# Mutating a nanobody against primosomal replication protein N

An arginine on a helix is the most distinctive residue of this site on primosomal replication protein N from Saezia sanguinis, offering a long aliphatic stem and a positively charged tip. The structures and outcomes below came from computational prediction, so real binding may differ.

Target sequence: MNAIDTIGPGQGVNQCHLQARIESLGSDRYTPAGILALDLVLAHQSSQMELGSSRQVVLSIKAVAFGEVAQKLRLADMQSVYVFDGFLASRGRTQQVILHISDFQSV

Starting nanobody: QVQLVESGGGLVQAGGSLRLSCAASGSTSGINVMGWYRQAPGKQRELVAAIARDGDTLYADSVKGRFTLSRDNAKNTVYLQMNSLKPEDTAVYYCNVRIGYPYWGQGTQVTVSS

Numbering is sequential along each chain rather than by an antibody scheme.

That arginine is target Arg74. In the starting model, binder Asp54 and Asp56 in CDR2 formed salt bridges with it, and Ala52 lay against it. Its neighbour, target Leu75, met binder Val33, Asp56 and Leu58. CDR1 and CDR3 reached the target's strand and loop from Glu23 to Gly26, while framework residues Tyr37, Leu47 and Trp104 covered the target loop from Asp77 to Gln79.

Mutations always refer to the binder. Each variant was compared with the parent sequence, meaning the best design so far, and was carried forward only if it outperformed it.

## 1. G30A/A52I/G100M

G30A/A52I/G100M underperformed the parent sequence badly in silico. Binder Gly30 had grazed target Ser27, Ala52 had rested on target Arg74, and Gly100 had made a backbone-to-backbone hydrogen bond with target Leu25. The variant could not be placed reliably. All three mutations added bulk, so crowding was plausible, though its source was unclear.

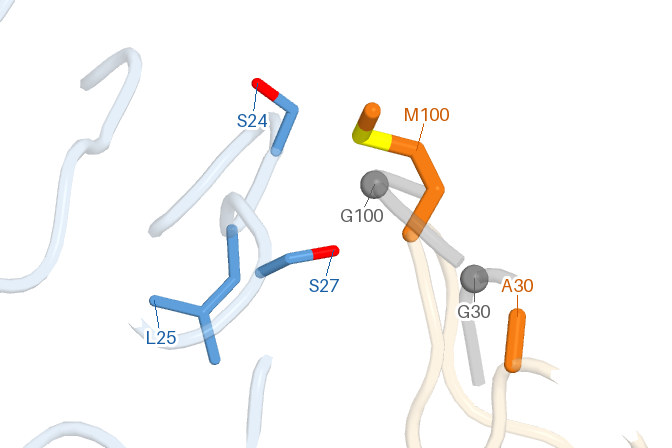
G100M and G30A near target Ser24, Leu25 and Ser27, with old side chains gray, new ones orange and target residues blue. The close-ups each come from a single predicted structure, whose polar contacts are dashed; the description keeps to bonds found in a majority of the models.

## 2. N32W/A52L/D56N

N32W/A52L/D56N also underperformed by a wide margin, with no dependable predicted complex. Tryptophan replaced the binder amide that had hydrogen-bonded to the target's Gly26 backbone. Beside target Arg74, leucine added volume and asparagine removed a negative charge. Any of these could have been responsible.

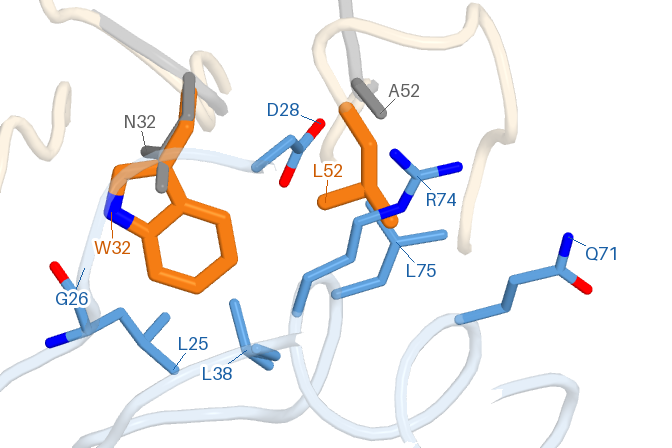
N32W and A52L, laid onto the earlier design's pose, near target Gly26, Arg74 and Leu75.

## 3. L58K/Y101T

L58K/Y101T performed about level with the parent sequence, which was kept. Binder Lys58 lay against target Leu75 as leucine had, presumably through its methylene groups. In CDR3, Thr101 only brushed target Glu23 and Ser24, where tyrosine had packed, suggesting that the ring was dispensable.

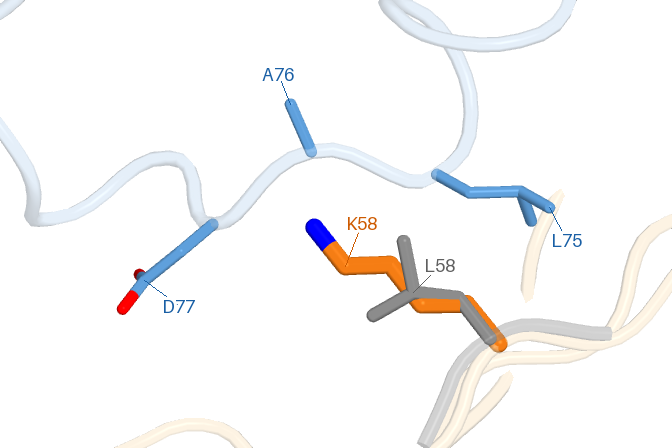
L58K beside target Leu75, Ala76 and Asp77.

## 4. L58M/P102Q

L58M/P102Q outperformed the starting design in silico and became the parent sequence. The partners stayed the same: binder Met58 rested on target Leu75, and Gln102 in CDR3 on target Met78. Flexible side chains may have fitted these hydrophobic neighbours more closely, but the contacts neither explained the gain nor showed which mutation supplied it.

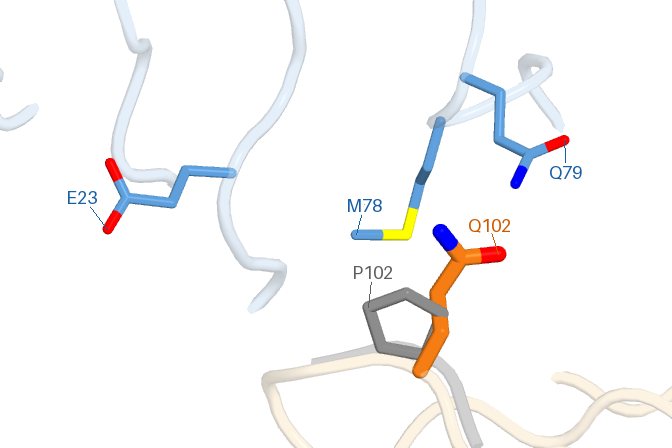
P102Q with target Glu23, Met78 and Gln79.

## 5. T57A/G100R

T57A/G100R underperformed the new parent sequence. Binder Ala57, like threonine before it, hardly reached target Leu75. Arg100 kept the main-chain hydrogen bond to target Leu25, but its long side chain found no partner here. The unchanged contacts left the decline unexplained.

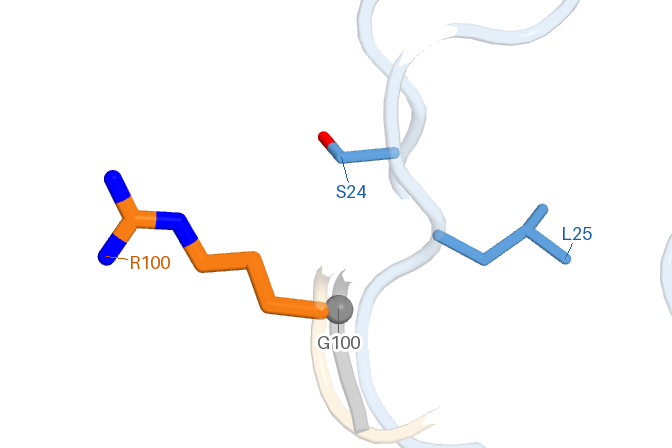
G100R next to target Ser24 and Leu25.

## 6. D54Y/T57N

With D54Y/T57N, the design underperformed severely, and its placement became uncertain. Binder Asp54 had paired with target Arg74, whereas Thr57 had been marginal to the interface. Losing the carboxylate was therefore the likelier cause, since tyrosine cannot form a salt bridge.

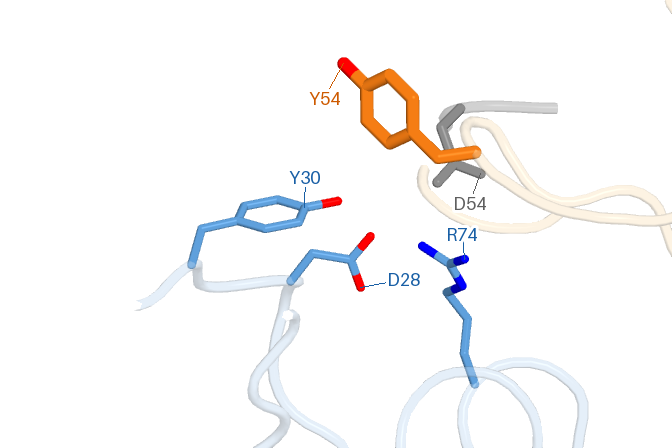
D54Y among target Asp28, Tyr30 and Arg74.

## 7. N32I/D54F

N32I/D54F underperformed heavily in silico and yielded no trustworthy complex. Both mutations put hydrophobic groups where polar ones had been working. Binder Ile32 had no side-chain donor for the target's Gly26 backbone, and Phe54 had no charge to complement target Arg74.

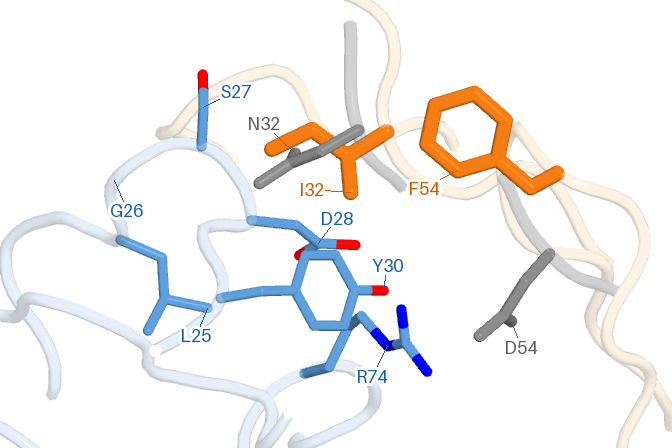
N32I and D54F near target Gly26, Tyr30 and Arg74.

## 8. N32S/V33W/G100Y

For N32S/V33W/G100Y, the underperformance was again large, with no reliable binding mode predicted. Serine shortened the binder's reach toward target Gly26, while large rings replaced Val33 against target Leu75 and Gly100 against target Leu25. The rings may have kept the surfaces apart, although neither was tested alone.

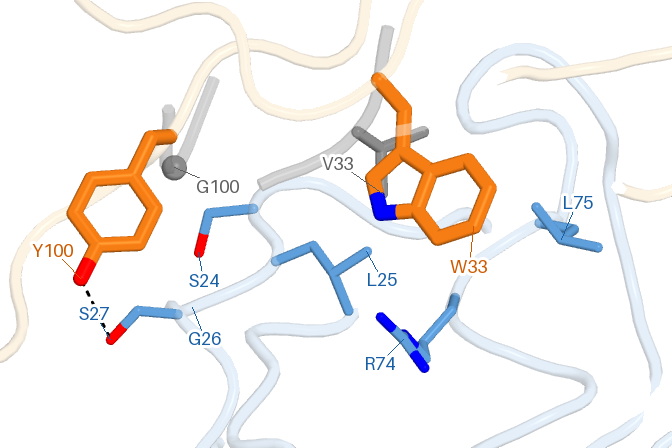
G100Y and V33W with target Ser24, Leu25, Arg74 and Leu75.

## 9. G100N/Y101S

G100N/Y101S underperformed the parent sequence. Binder Asn100 preserved the backbone hydrogen bond with target Leu25, but Ser101 had no lasting contact where tyrosine had covered target Glu23 and Ser24. Since threonine had been tolerated there in variant 3, either serine was too small or the asparagine contributed to the loss.

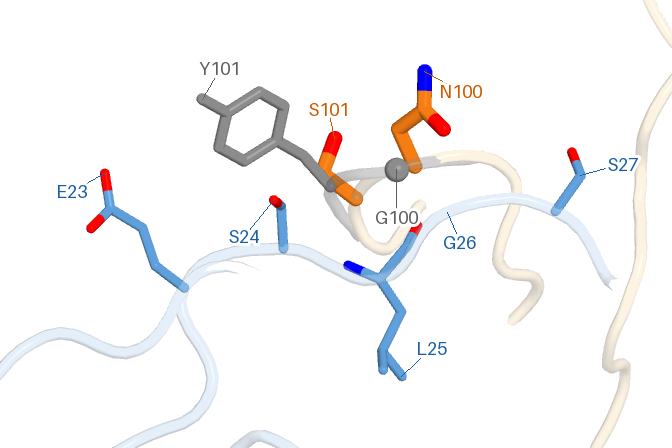
G100N and Y101S along target Glu23 to Ser27.

## 10. V33W/I51M

V33W/I51M underperformed by a long way, and the model could not settle on a complex. Binder Val33 had sat directly against target Leu75, which Ile51 only skimmed. This repeat failure of a Trp33 variant suggested that the space suited a compact side chain better than an indole.

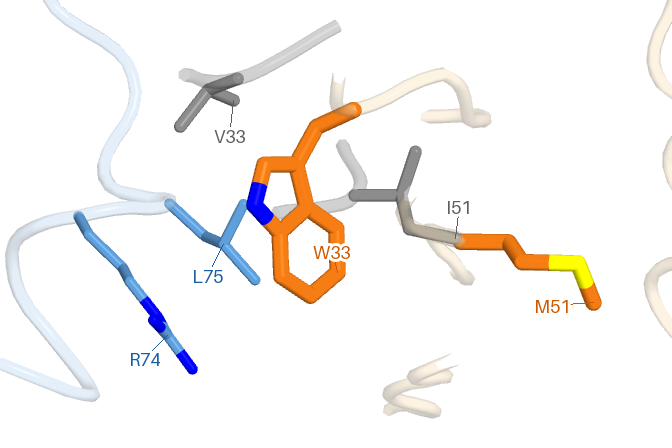
V33W and I51M beside target Arg74 and Leu75.

## 11. D56Y/Y101W

In silico, D56Y/Y101W greatly underperformed the parent sequence. Binder Tyr56 packed against target Gln71 and Leu75 but gave up the salt bridge to Arg74, and Trp101 made no stable contact. Elsewhere, binder Ala50 gained contact with target Leu75, while Tyr37 lost its packing on target Gln79. The new packing apparently could not repay the losses.

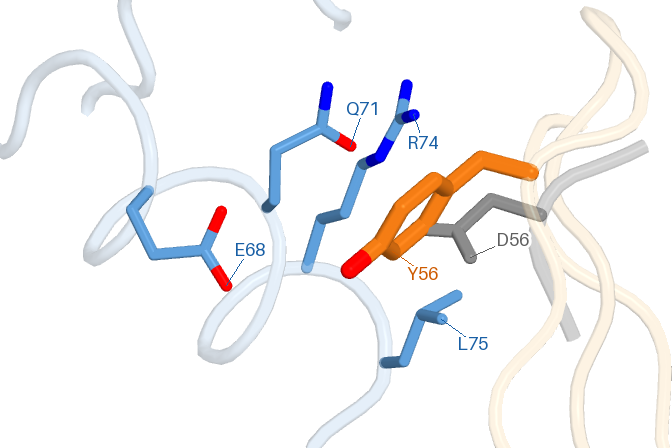
D56Y with target Glu68, Gln71, Arg74 and Leu75.

## 12. A52F/T57S

A52F/T57S underperformed drastically, leaving no credible predicted pose. Serine was a conservative change at a peripheral binder position, so suspicion fell on Phe52. The original methyl group had lain against target Arg74, and a phenyl ring there could have displaced the arginine from its acidic partners.

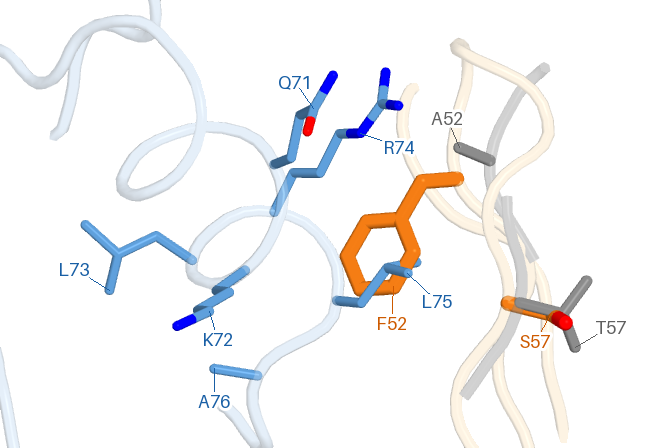
A52F and T57S, laid onto the earlier design's pose, beside target Gln71 to Ala76.

## 13. I51Y/M58W

The I51Y/M58W variant underperformed by a large margin and could not be positioned with confidence. Binder Met58 had packed against target Leu75, with Ile51 at the fringe of that contact. Tryptophan may have been too bulky, or tyrosine may have disturbed CDR2, since position 51 usually points into the nanobody's core.

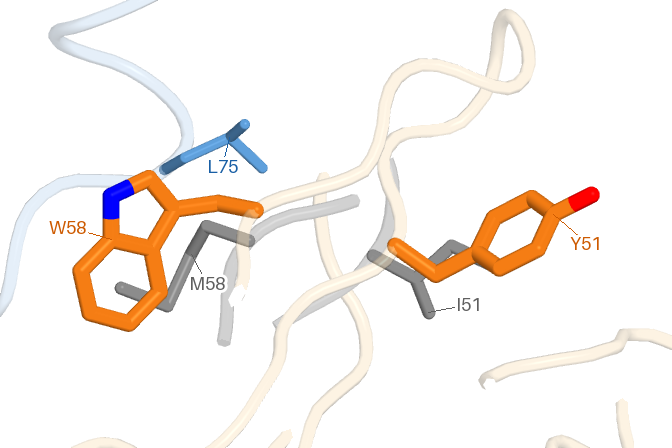
M58W and I51Y around target Leu75.

## 14. N32D/T57L/G100D

N32D/T57L/G100D strongly underperformed in silico, also without a reliable pose. Aspartate at binder position 32 could not donate a hydrogen bond to the target's Gly26 backbone. Both new carboxylates would also have approached a stretch carrying target Glu23 and Asp28, so repulsion was possible. The effect of binder Leu57, near target Leu75, could not be separated.

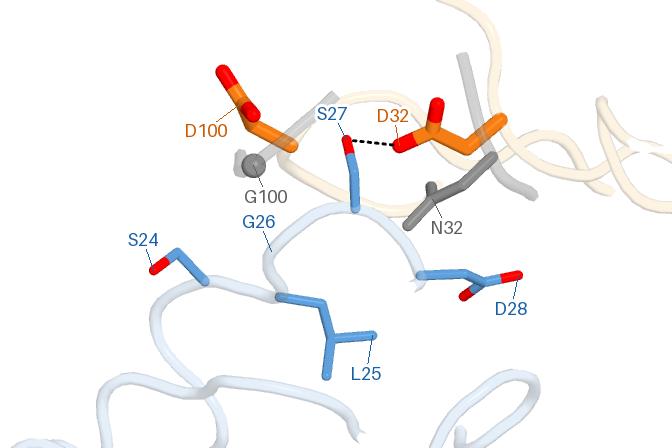
N32D and G100D along target Ser24 to Asp28.

## 15. D54G/D56S

D54G/D56S fell far short, underperforming the parent sequence and giving no convincing complex. These mutations removed the binder carboxylates that had paired with target Arg74. Because neither added bulk, the result pointed to lost charge pairing, though glycine may also have loosened CDR2.

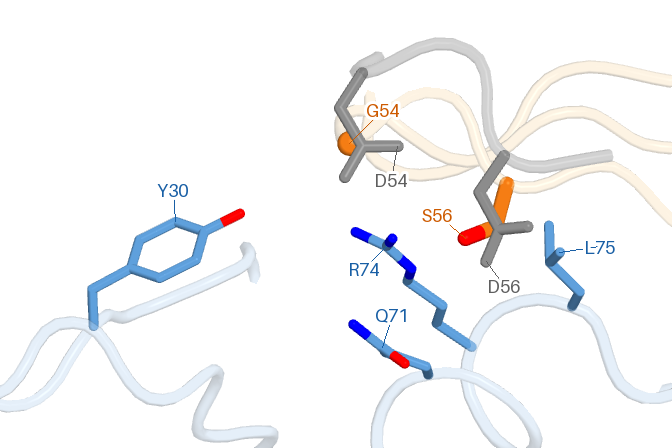
D56S and D54G, laid onto the earlier design's pose, near target Tyr30, Gln71, Arg74 and Leu75.

## 16. N32Q/G100R

N32Q/G100R outperformed the parent sequence in silico and replaced it. Binder Gln32, a methylene longer than asparagine, traded the bond to target Gly26 for packing on Ser27 and a hydrogen bond to the Asp28 backbone. Binder Arg100 kept its main-chain bond to target Leu25 and now packed against and hydrogen-bonded to Ser24.

Nearby contacts shifted too. Binder Arg98 gained packing on target Leu25 and a hydrogen bond to the Gly26 backbone, losing its bond to the Ala76 backbone, and binder Gln102 gained a hydrogen bond to target Gln79. G100R had been part of a losing pair in variant 5, so its value probably depended on context.

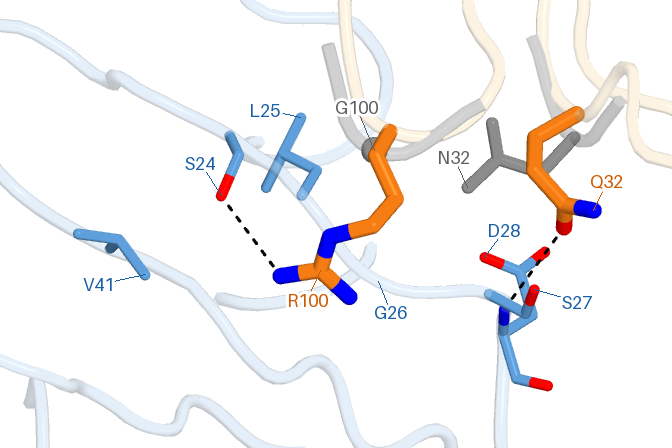
G100R and N32Q with target Ser24 to Asp28 and Val41.

## 17. A52Q/R98V/R100F

A52Q/R98V/R100F underperformed the updated parent sequence by a wide margin, and no dependable pose emerged. Binder Arg98 had spanned target Leu25, Gly26 and Met78, a reach that valine lacks. Phe100 could not reproduce the side-chain hydrogen bond to target Ser24, and Gln52 added bulk beside target Arg74. Each was a plausible cause.

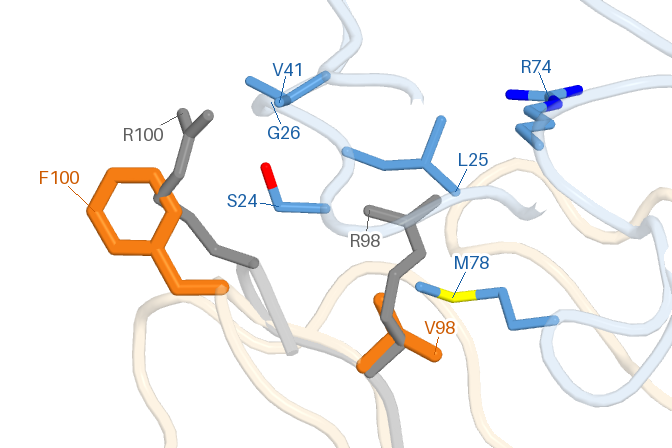
R100F and R98V, laid onto the earlier design's pose, near target Ser24, Leu25, Gly26 and Met78.

## 18. D56E/T57A/Y101T

D56E/T57A/Y101T outperformed the parent sequence and was carried forward. Binder Glu56 retained the salt bridge with target Arg74 and the packing on Leu75, perhaps with better geometry from its extra methylene. Binder Ala57 remained peripheral, and Thr101 only skimmed target Glu23, Ser24 and Met78, where tyrosine had packed on Ser24. Binder Tyr37 lost its hydrogen bond to the target's Met78 backbone. These contacts did not account for the gain, and no single mutation could be credited.

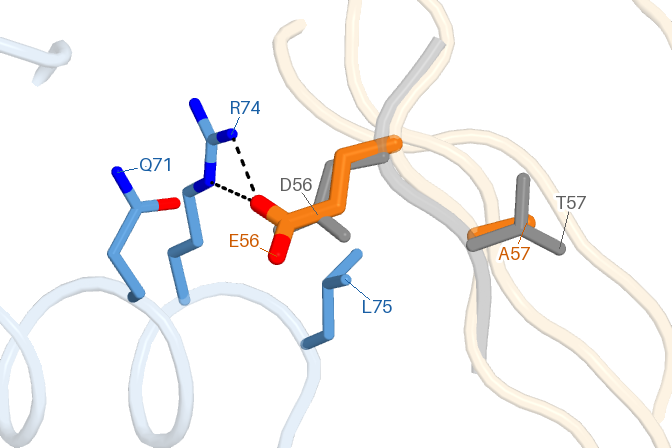
D56E and T57A beside target Gln71, Arg74 and Leu75.

## 19. V33M/R100F

V33M/R100F underperformed severely in silico. Binder Met33 only grazed target Arg74 and Leu75, losing valine's close packing on the leucine. Binder Phe100 kept the backbone bond to target Leu25 and lay against Gly26, but the hydrogen bond to Ser24 disappeared. Either loss could have mattered.

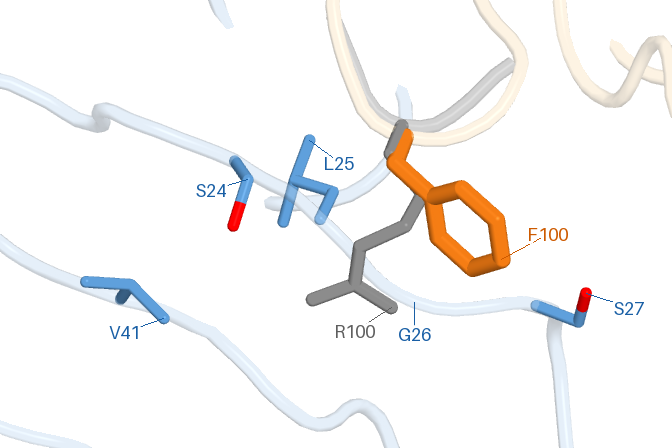
R100F with target Ser24 to Ser27 and Val41.

## The best design and what the target wants

Variant 18 was the best overall, carrying N32Q/D56E/T57A/L58M/G100R/Y101T/P102Q. It far outperformed the starting design in silico, and its interface was predicted with confidence.

Final sequence: QVQLVESGGGLVQAGGSLRLSCAASGSTSGIQVMGWYRQAPGKQRELVAAIARDGEAMYADSVKGRFTLSRDNAKNTVYLQMNSLKPEDTAVYYCNVRIRTQYWGQGTQVTVSS

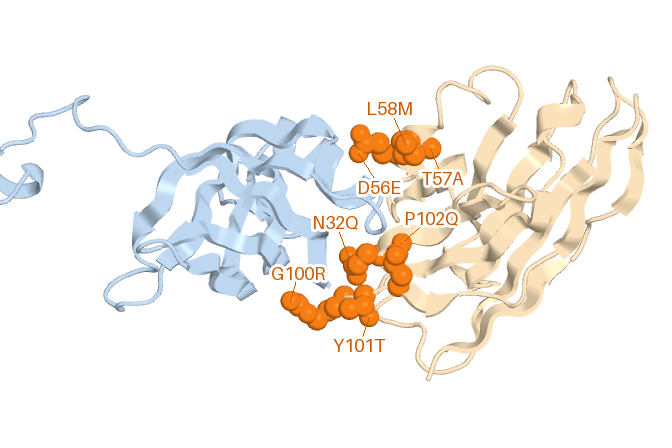
The whole final complex, with the target pale blue, the binder pale orange and side chains that differ from the start as orange spheres.

Around target Arg74, the predictions favored acidic side chains at binder positions 54 and 56, with a small alanine at 52. Every variant that removed one of those charges or enlarged position 52 underperformed badly, though always alongside other mutations. Against target Leu75, they favored compact valine at 33 and a flexible, largely aliphatic chain such as methionine at 58.

Along target Ser24 to Asp28, the preferred binder combination was long and polar: Gln32 with Arg100, whose main chain paired with target Leu25. Binder Arg98 linked target Leu25, Met78 and the Arg74 backbone. Around target Asp77 to Gln79, binder Gln102 supplied packing and a hydrogen bond beside framework Tyr37, Leu47 and Trp104, which were never varied. Binder positions 57 and 101 contributed little direct contact and accepted alanine and threonine.

The predictions argued against neutralizing the CDR2 acids, crowding the target's Arg74 and Leu75, or adding aromatic bulk, since every variant that introduced an aromatic residue underperformed by a large margin.